User: How can one binder suit a helical surface that mixes greasy and aromatic side chains with polar and charged ones? The target is an HPt domain-containing protein from Betaproteobacteria, and the binder is a nanobody.

Target: MSQAVFLSMAKAIDYLGDPSNAQQLLGTLESTLETEVPSIAAAIESQDFSHLQKIWHQLKGFAPVFCHDQLVAEIVQTETLCKRIQLQEEQSAALNASAQLLIHLQELLTEVKAQRAS

Starting design: EVQLVESGGGLVQPGGSLRLSCAASGFTFSKYNMSWVRQAPGKGLEWVADIDWVDGDGYYVDSVKGRFTISRDNAKKSLYLQMNSLRAEDTAVYYCARGGSELFLELPAKHRGQGTLVTVSS

Here is the predicted structure of the unmutated complex.
Amino acid sequence: MSQAVFLSMAKAIDYLGDPSNAQQLLGTLESTLETEVPSIAAAIESQDFSHLQKIWHQLKGFAPVFCHDQLVAEIVQTETLCKRIQLQEEQSAALNASAQLLIHLQELLTEVKAQRAS
Amino acid sequence: EVQLVESGGGLVQPGGSLRLSCAASGFTFSKYNMSWVRQAPGKGLEWVADIDWVDGDGYYVDSVKGRFTISRDNAKKSLYLQMNSLRAEDTAVYYCARGGSELFLELPAKHRGQGTLVTVSS
């Protein structure tokens, strides 16, 4: 199996100090993503940028623990787009970034499930 | 080794104020959201507030909005919680934590401090 694109177990083990805590964290992450993926999709559909910005902020709070830096940076950028909307044309960029990030979070969830099955 | 040391708790009357501090070491403080969580007697952990590592914005549980202010000083590797208009239901042990958020409240013992007790009582 190729190296995970978004999930970094090495980061998580280094951060938490042992593999047992890292595996427990994966369980919590799986549950969180299963709850939040539908919520994100609904917020995109309703163009609820305030709700999207809150979700992205909360994901940013845990992503440095177990996500490769590219995904962390994408979360930061997407949150900034949602937070700084002042003009109607900026909404399209925020929605597009949010939709792309949602796809990547779904892939992260798949990687988490595969890691837990190992 | 990550170390987080809380201080500033104590006994205060309803309506009073306290300022909690957290000294951090053993990690790159400026690259993490930081949070305050609390545990009231006989209850589980409750997320209280967190502060964004990118822009420094604070986020709060509804019950403390307008009364509590989270802040950080990256140069001093310190996290703060200003608590005003304290109520009896704010009585809890308050913990400083690396990371954490309303969605993801995972606090292995290595990533939180010992806590500081805040008691709000007449």

Model: It has to cover nonpolar surface while offering partners to the polar groups it takes out of water. All structures and binding effects here come from computation, not measurement. Numbering runs sequentially along each chain rather than following an antibody scheme. Each design is compared with the working design, the best so far, initially your starting sequence.

User: How would you categorise binder mutation Y32->L?

Model: Affinity-neutral in the prediction, so it is not kept. In CDR1, tyrosine lies against target Y15 and P64. Leucine retains only Y15, which suggests that the P64 contact matters little here.

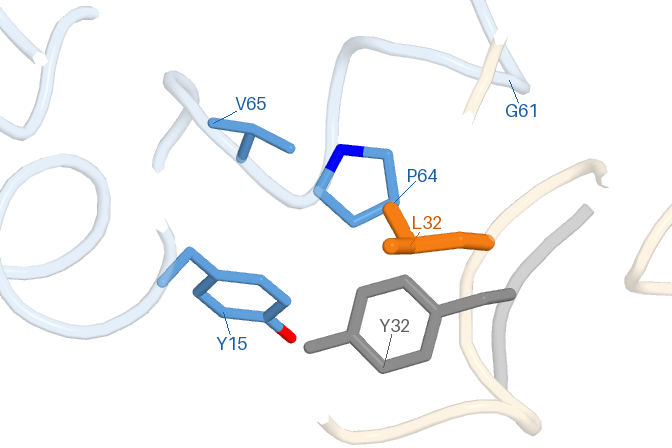
Y32->L beside target Y15, G61, P64 and V65, with the old side chain gray, the new one orange and target residues blue. The close-ups each come from a single predicted structure, whose polar contacts are dashed; the text counts only contacts that most of the models share.

User: Is binding better with D52->Y + R98->Y + F104->W?

Model: No, it is predicted to be far worse. In CDR2, D52 pairs with target K60 and hydrogen-bonds to H57. In CDR3, R98 meets target Y15, and F104 nestles among target L25, T28, F62 and F66. The variant has no reliable placement, and no single mutation can be blamed.

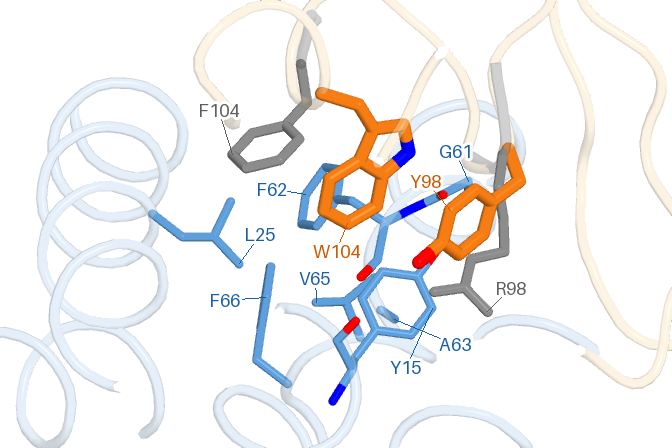
F104->W + R98->Y overlaid on the earlier pose, with target Y15, L25, F62 and F66.

User: What is the expected effect of W53->N?

Model: It is expected to diminish binding. This CDR2 tryptophan only grazes target K60, V72 and V76, but asparagine makes no lasting contact. Binder Y32 also loses target P64, and binder D52 loses target H57, so the ring may help seat nearby residues.

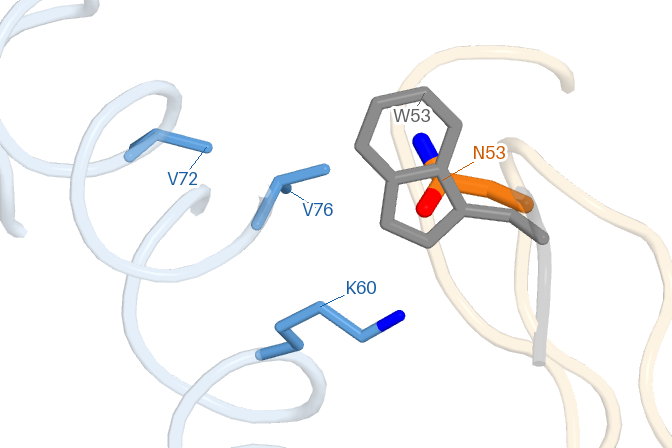
W53->N with target K60, V72 and V76.

User: Briefly: Y59->R and binding?

Model: Greatly impairs it in the model. The CDR2 tyrosine hydrogen-bonds to target Q53 and rests against H57. Arginine trades that ring for a flexible cation, plausibly a poor match, though its contacts cannot be assigned with confidence.

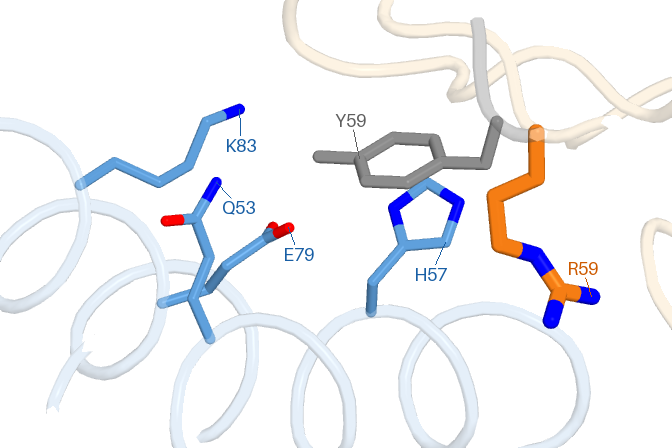
Y59->R with target Q53, H57, E79 and K83.

User: Which category fits D52->F?

Model: Predicted to be strongly affinity-reducing. Phenylalanine cannot reproduce the aspartate's salt bridge to target K60 or hydrogen bond to target H57. No dependable pose emerges, and lost charge or added bulk could be responsible.

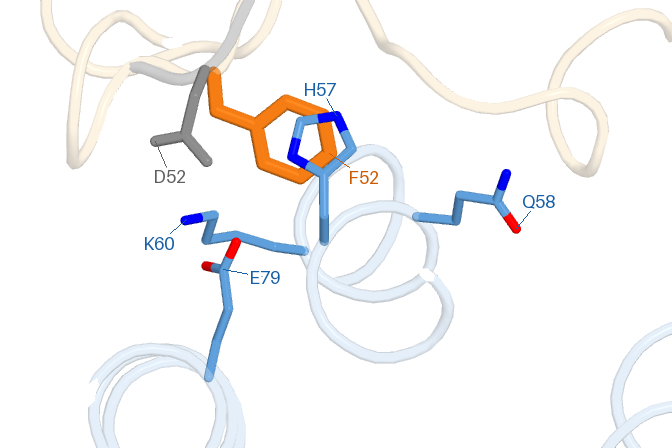
D52->F overlaid on the earlier pose, with target H57, Q58, K60 and E79.

User: Does the nanobody bind better with D55->E?

Model: No, the prediction is worse. In CDR2, D55 forms a salt bridge with target K83, and the longer glutamate reaches R84 too. Meanwhile binder D52 leaves target H57 and settles against K60. That rearrangement may be costly, but the contacts give no clear explanation.

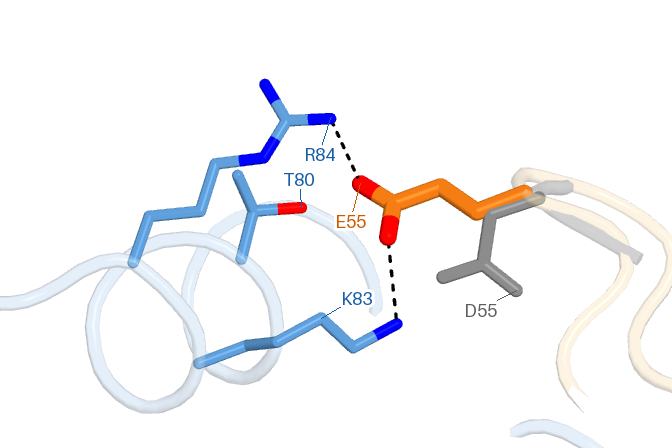
D55->E with target T80, K83 and R84.

User: What should I expect from D50->H?

Model: Weaker binding is expected. This CDR2 aspartate touches and hydrogen-bonds to target H57. A bulkier, mostly neutral histidine is probably a poorer partner, although the variant's position is uncertain.

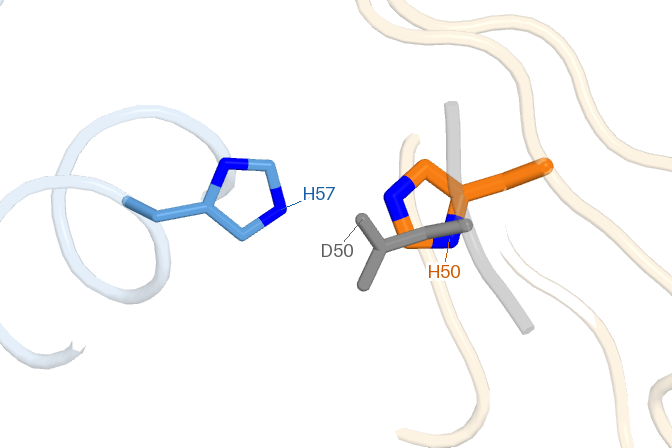
D50->H with target H57.

User: In short, D57->W + Y59->N + E102->H and binding?

Model: Predicted to impair it severely. The mutations replace the binder side chains that bond with target K83, Q53 and Q58, respectively. No trustworthy pose results, and their effects cannot be separated.

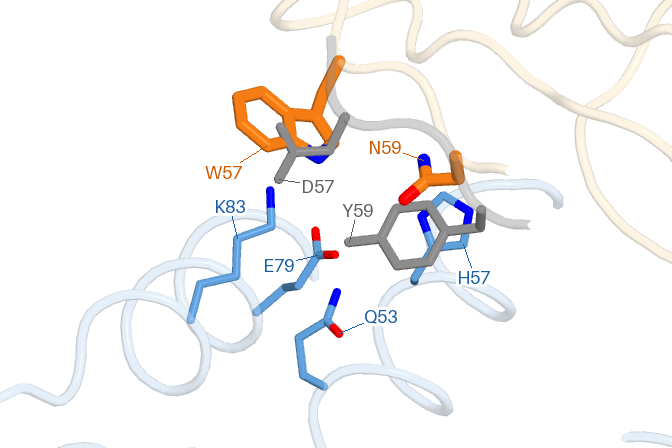
Y59->N + D57->W with target Q53, H57, E79 and K83.

User: Categorise N33->T + L103->W + K110->V.

Model: Affinity-enhancing as computed, and this becomes the working design. In CDR3, L103 touches target E36 and Q58. Tryptophan extends to target T32, I55, L59 and F62, and its backbone hydrogen-bonds to Q58. Binder T33 keeps the contact with target G61, while binder V110 stays peripheral. Elsewhere, binder W53 gains target P64 and binder D55 gains target R84, although binder D52 leaves target H57. Broader packing by the indole is a plausible cause, but it is not tested alone.

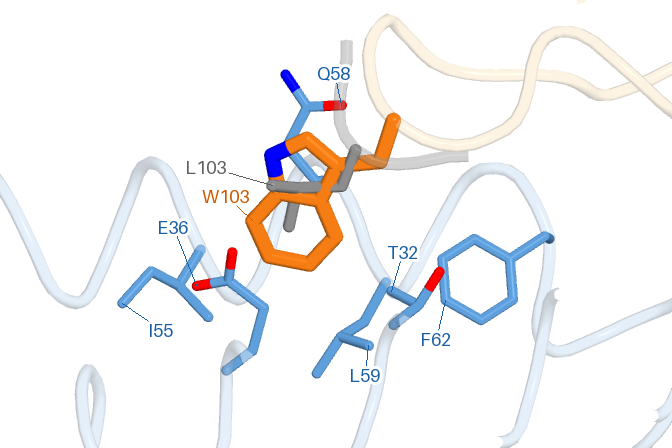
L103->W with target T32, E36, I55, Q58, L59 and F62.

User: Is binding better with P108->L?

Model: Yes, it is predicted to be better, and L108 joins the working design. Neither residue at this CDR3 position steadily touches the target. Binder H111 gains a hydrogen bond to the backbone of target Y15, so removing proline's constraint may let the loop settle more favorably.

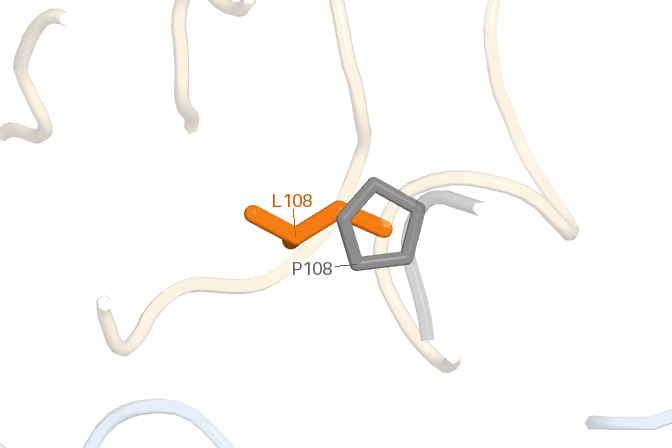
P108->L, with no target residue close enough to draw.

User: What effect is expected from T33->L + W103->I + F104->Y?

Model: Essentially none on predicted binding, so the working design stands. Binder L33 leans on target K60 and G61, which threonine only brushes. Binder I103 gives up target I55 and L59 but makes a backbone hydrogen bond to T32. Binder Y104 keeps most of the ring's packing and bonds to the backbone of target L25. Binder S101 and E102 lose bonds to target Q58, so gains and losses may cancel.

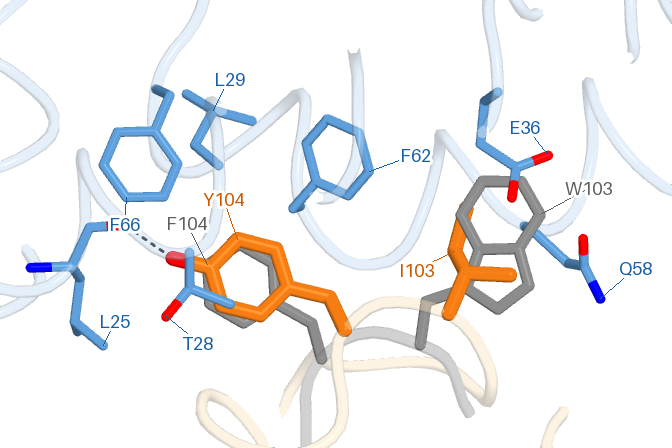
W103->I + F104->Y with target L25, T28, L29, E36, Q58, F62 and F66.

User: Briefly: W53->D + D57->L + G99->I and binding?

Model: Sharply impairs it in the prediction. Binder position 53 loses its packing against target K60, P64, V72 and V76, and position 57 loses its salt bridge to target K83. In CDR3, I99 makes fuller contact than glycine, reaching target Y15, F62 and V65, but binder Y32 and R98 lose contacts with target Y15. Either loop could account for the decline.

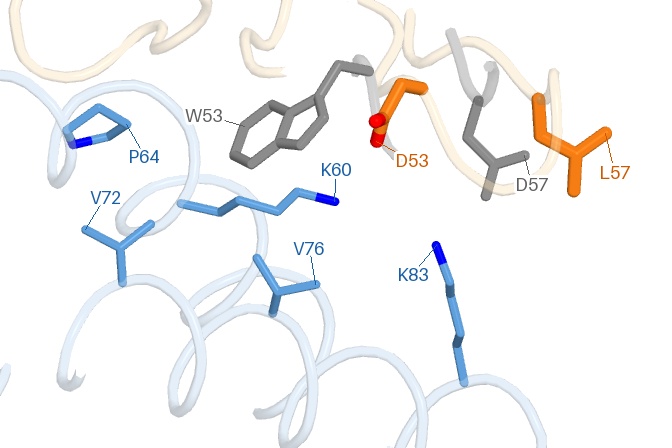
W53->D + D57->L with target K60, P64, V72, V76 and K83.

User: Where does G99->Y fall?

Model: Affinity-reducing, as modelled. Glycine scarcely meets target Y15 and G61, whereas tyrosine presses against Y15, P64 and V65. However, binder Y32 leaves target Y15, and binder R98 and S101 lose hydrogen bonds to target Y15 and Q58. As with isoleucine, bulk here seems to disturb the neighbors.

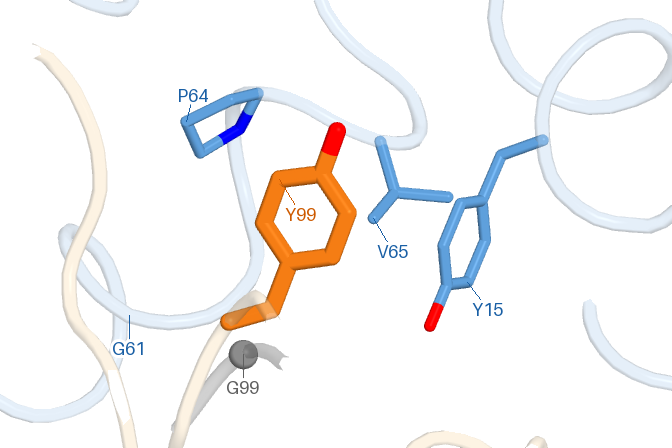
G99->Y with target Y15, G61, P64 and V65.

User: Does S101->K + W103->F + L107->R give better binding?

Model: No, far worse in the model, and the pose moves. Binder K101 loses serine's hydrogen bonds to target Q58. Binder F103 leaves target E36, I55, Q58 and L59 for T28 and L29. Binder R107 abandons leucine's site among target Y15, F62 and V65 for Q24 and L25. Together they appear to unseat CDR3.

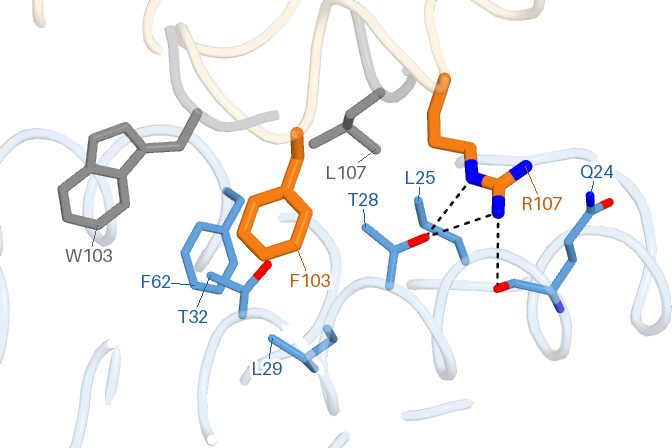
W103->F + L107->R, with the old binder overlaid on the new pose, near target Q24, L25, T28, L29, T32 and F62.

User: What is the expected effect of D52->E + G100->N + H111->L?

Model: It is expected to diminish binding greatly. Binder E52 keeps the salt bridges to target K60 and K83 and adds a bond to H57. But binder N100 loses glycine's backbone-to-backbone hydrogen bond with target G61, and binder L111 touches target Y15 and L16 without histidine's hydrogen bond. Those losses may dominate, though neither is isolated.

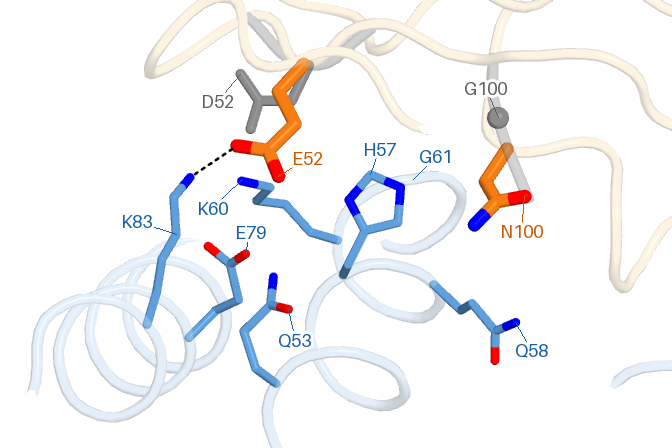
D52->E + G100->N with target H57, Q58, K60, G61, E79 and K83.

User: In brief, G100->Q + V110->Y + H111->V and binding?

Model: A large predicted impairment. Binder Y110 extends beyond target L16 to N21, Q24 and L25, yet binder positions 100 and 111 again lose their hydrogen bonds to the target backbone. The repetition suggests that extra packing is a poor substitute for them.

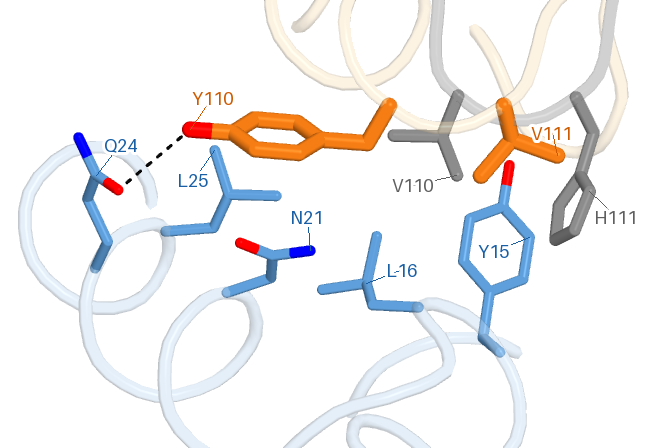
V110->Y + H111->V with target Y15, L16, N21, Q24 and L25.

User: How would you classify R98->F?

Model: Predicted to be affinity-enhancing, so F98 enters the working design. Both residues lie against target Y15 and bond to it through their backbone. Binder L107 and V110 gain contacts with that tyrosine as binder Y32 loses one, and binder W103 gains a backbone bond to target Q58 while leaving L59. A neutral ring may suit this aromatic neighborhood better than a charged side chain.

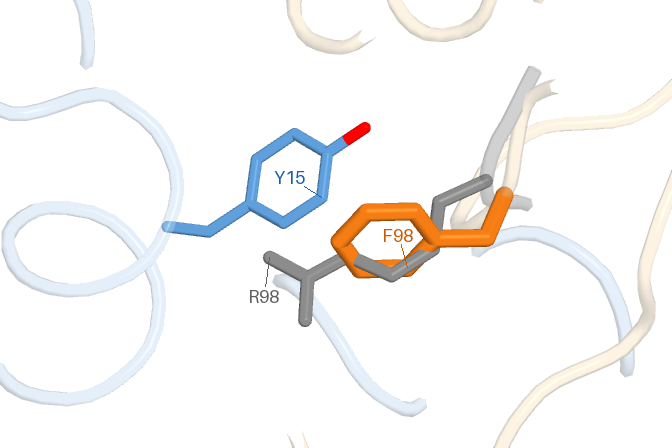
R98->F with target Y15.

User: Which design is best overall?

Model: The one carrying N33->T + R98->F + L103->W + P108->L + K110->V. It is predicted to bind far better than the start, with a confidently modelled interface.

Final design: EVQLVESGGGLVQPGGSLRLSCAASGFTFSKYTMSWVRQAPGKGLEWVADIDWVDGDGYYVDSVKGRFTISRDNAKKSLYLQMNSLRAEDTAVYYCAFGGSEWFLELLAVHRGQGTLVTVSS

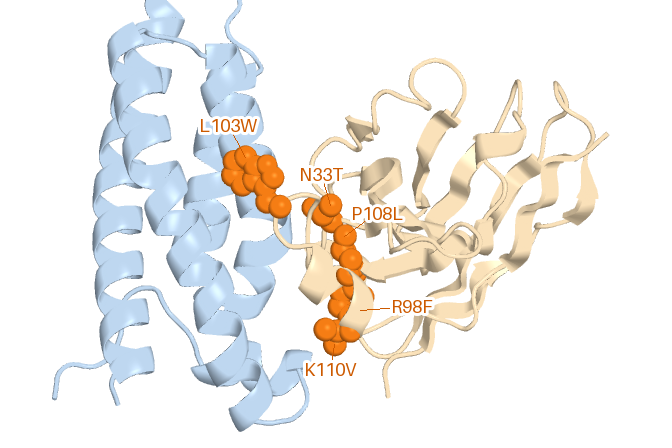
The final complex, with the target pale blue, the binder pale orange and side chains that differ from the start as orange spheres.

User: What does this target want from a binder?

Model: The predictions favor an acidic CDR2 with aromatic support. Binder D50 faces target H57, while binder D52, D55 and D57 engage the basic patch of target K60, K83 and R84. Binder W53 covers target P64, V72 and V76, and binder Y59 meets target Q53 and H57.

In CDR3, they favor hydrophobic side chains: F98 and L107 around target Y15, W103 beside target I55 and Q58, and F104 against target F62 and F66. Isoleucine at 103 and tyrosine at 104 are tolerated in one combination, and leucine beats proline at 108, apparently indirectly. Binder G100, S101 and H111 supply hydrogen bonds to the target backbone, though evidence for their importance comes only from combined mutations.

The predictions argue against bulk at binder G99 and probably G100, against replacing the acids or rings of CDR2, and against even lengthening binder D55. Added contacts are not enough on their own, since several designs gain them and still fare worse.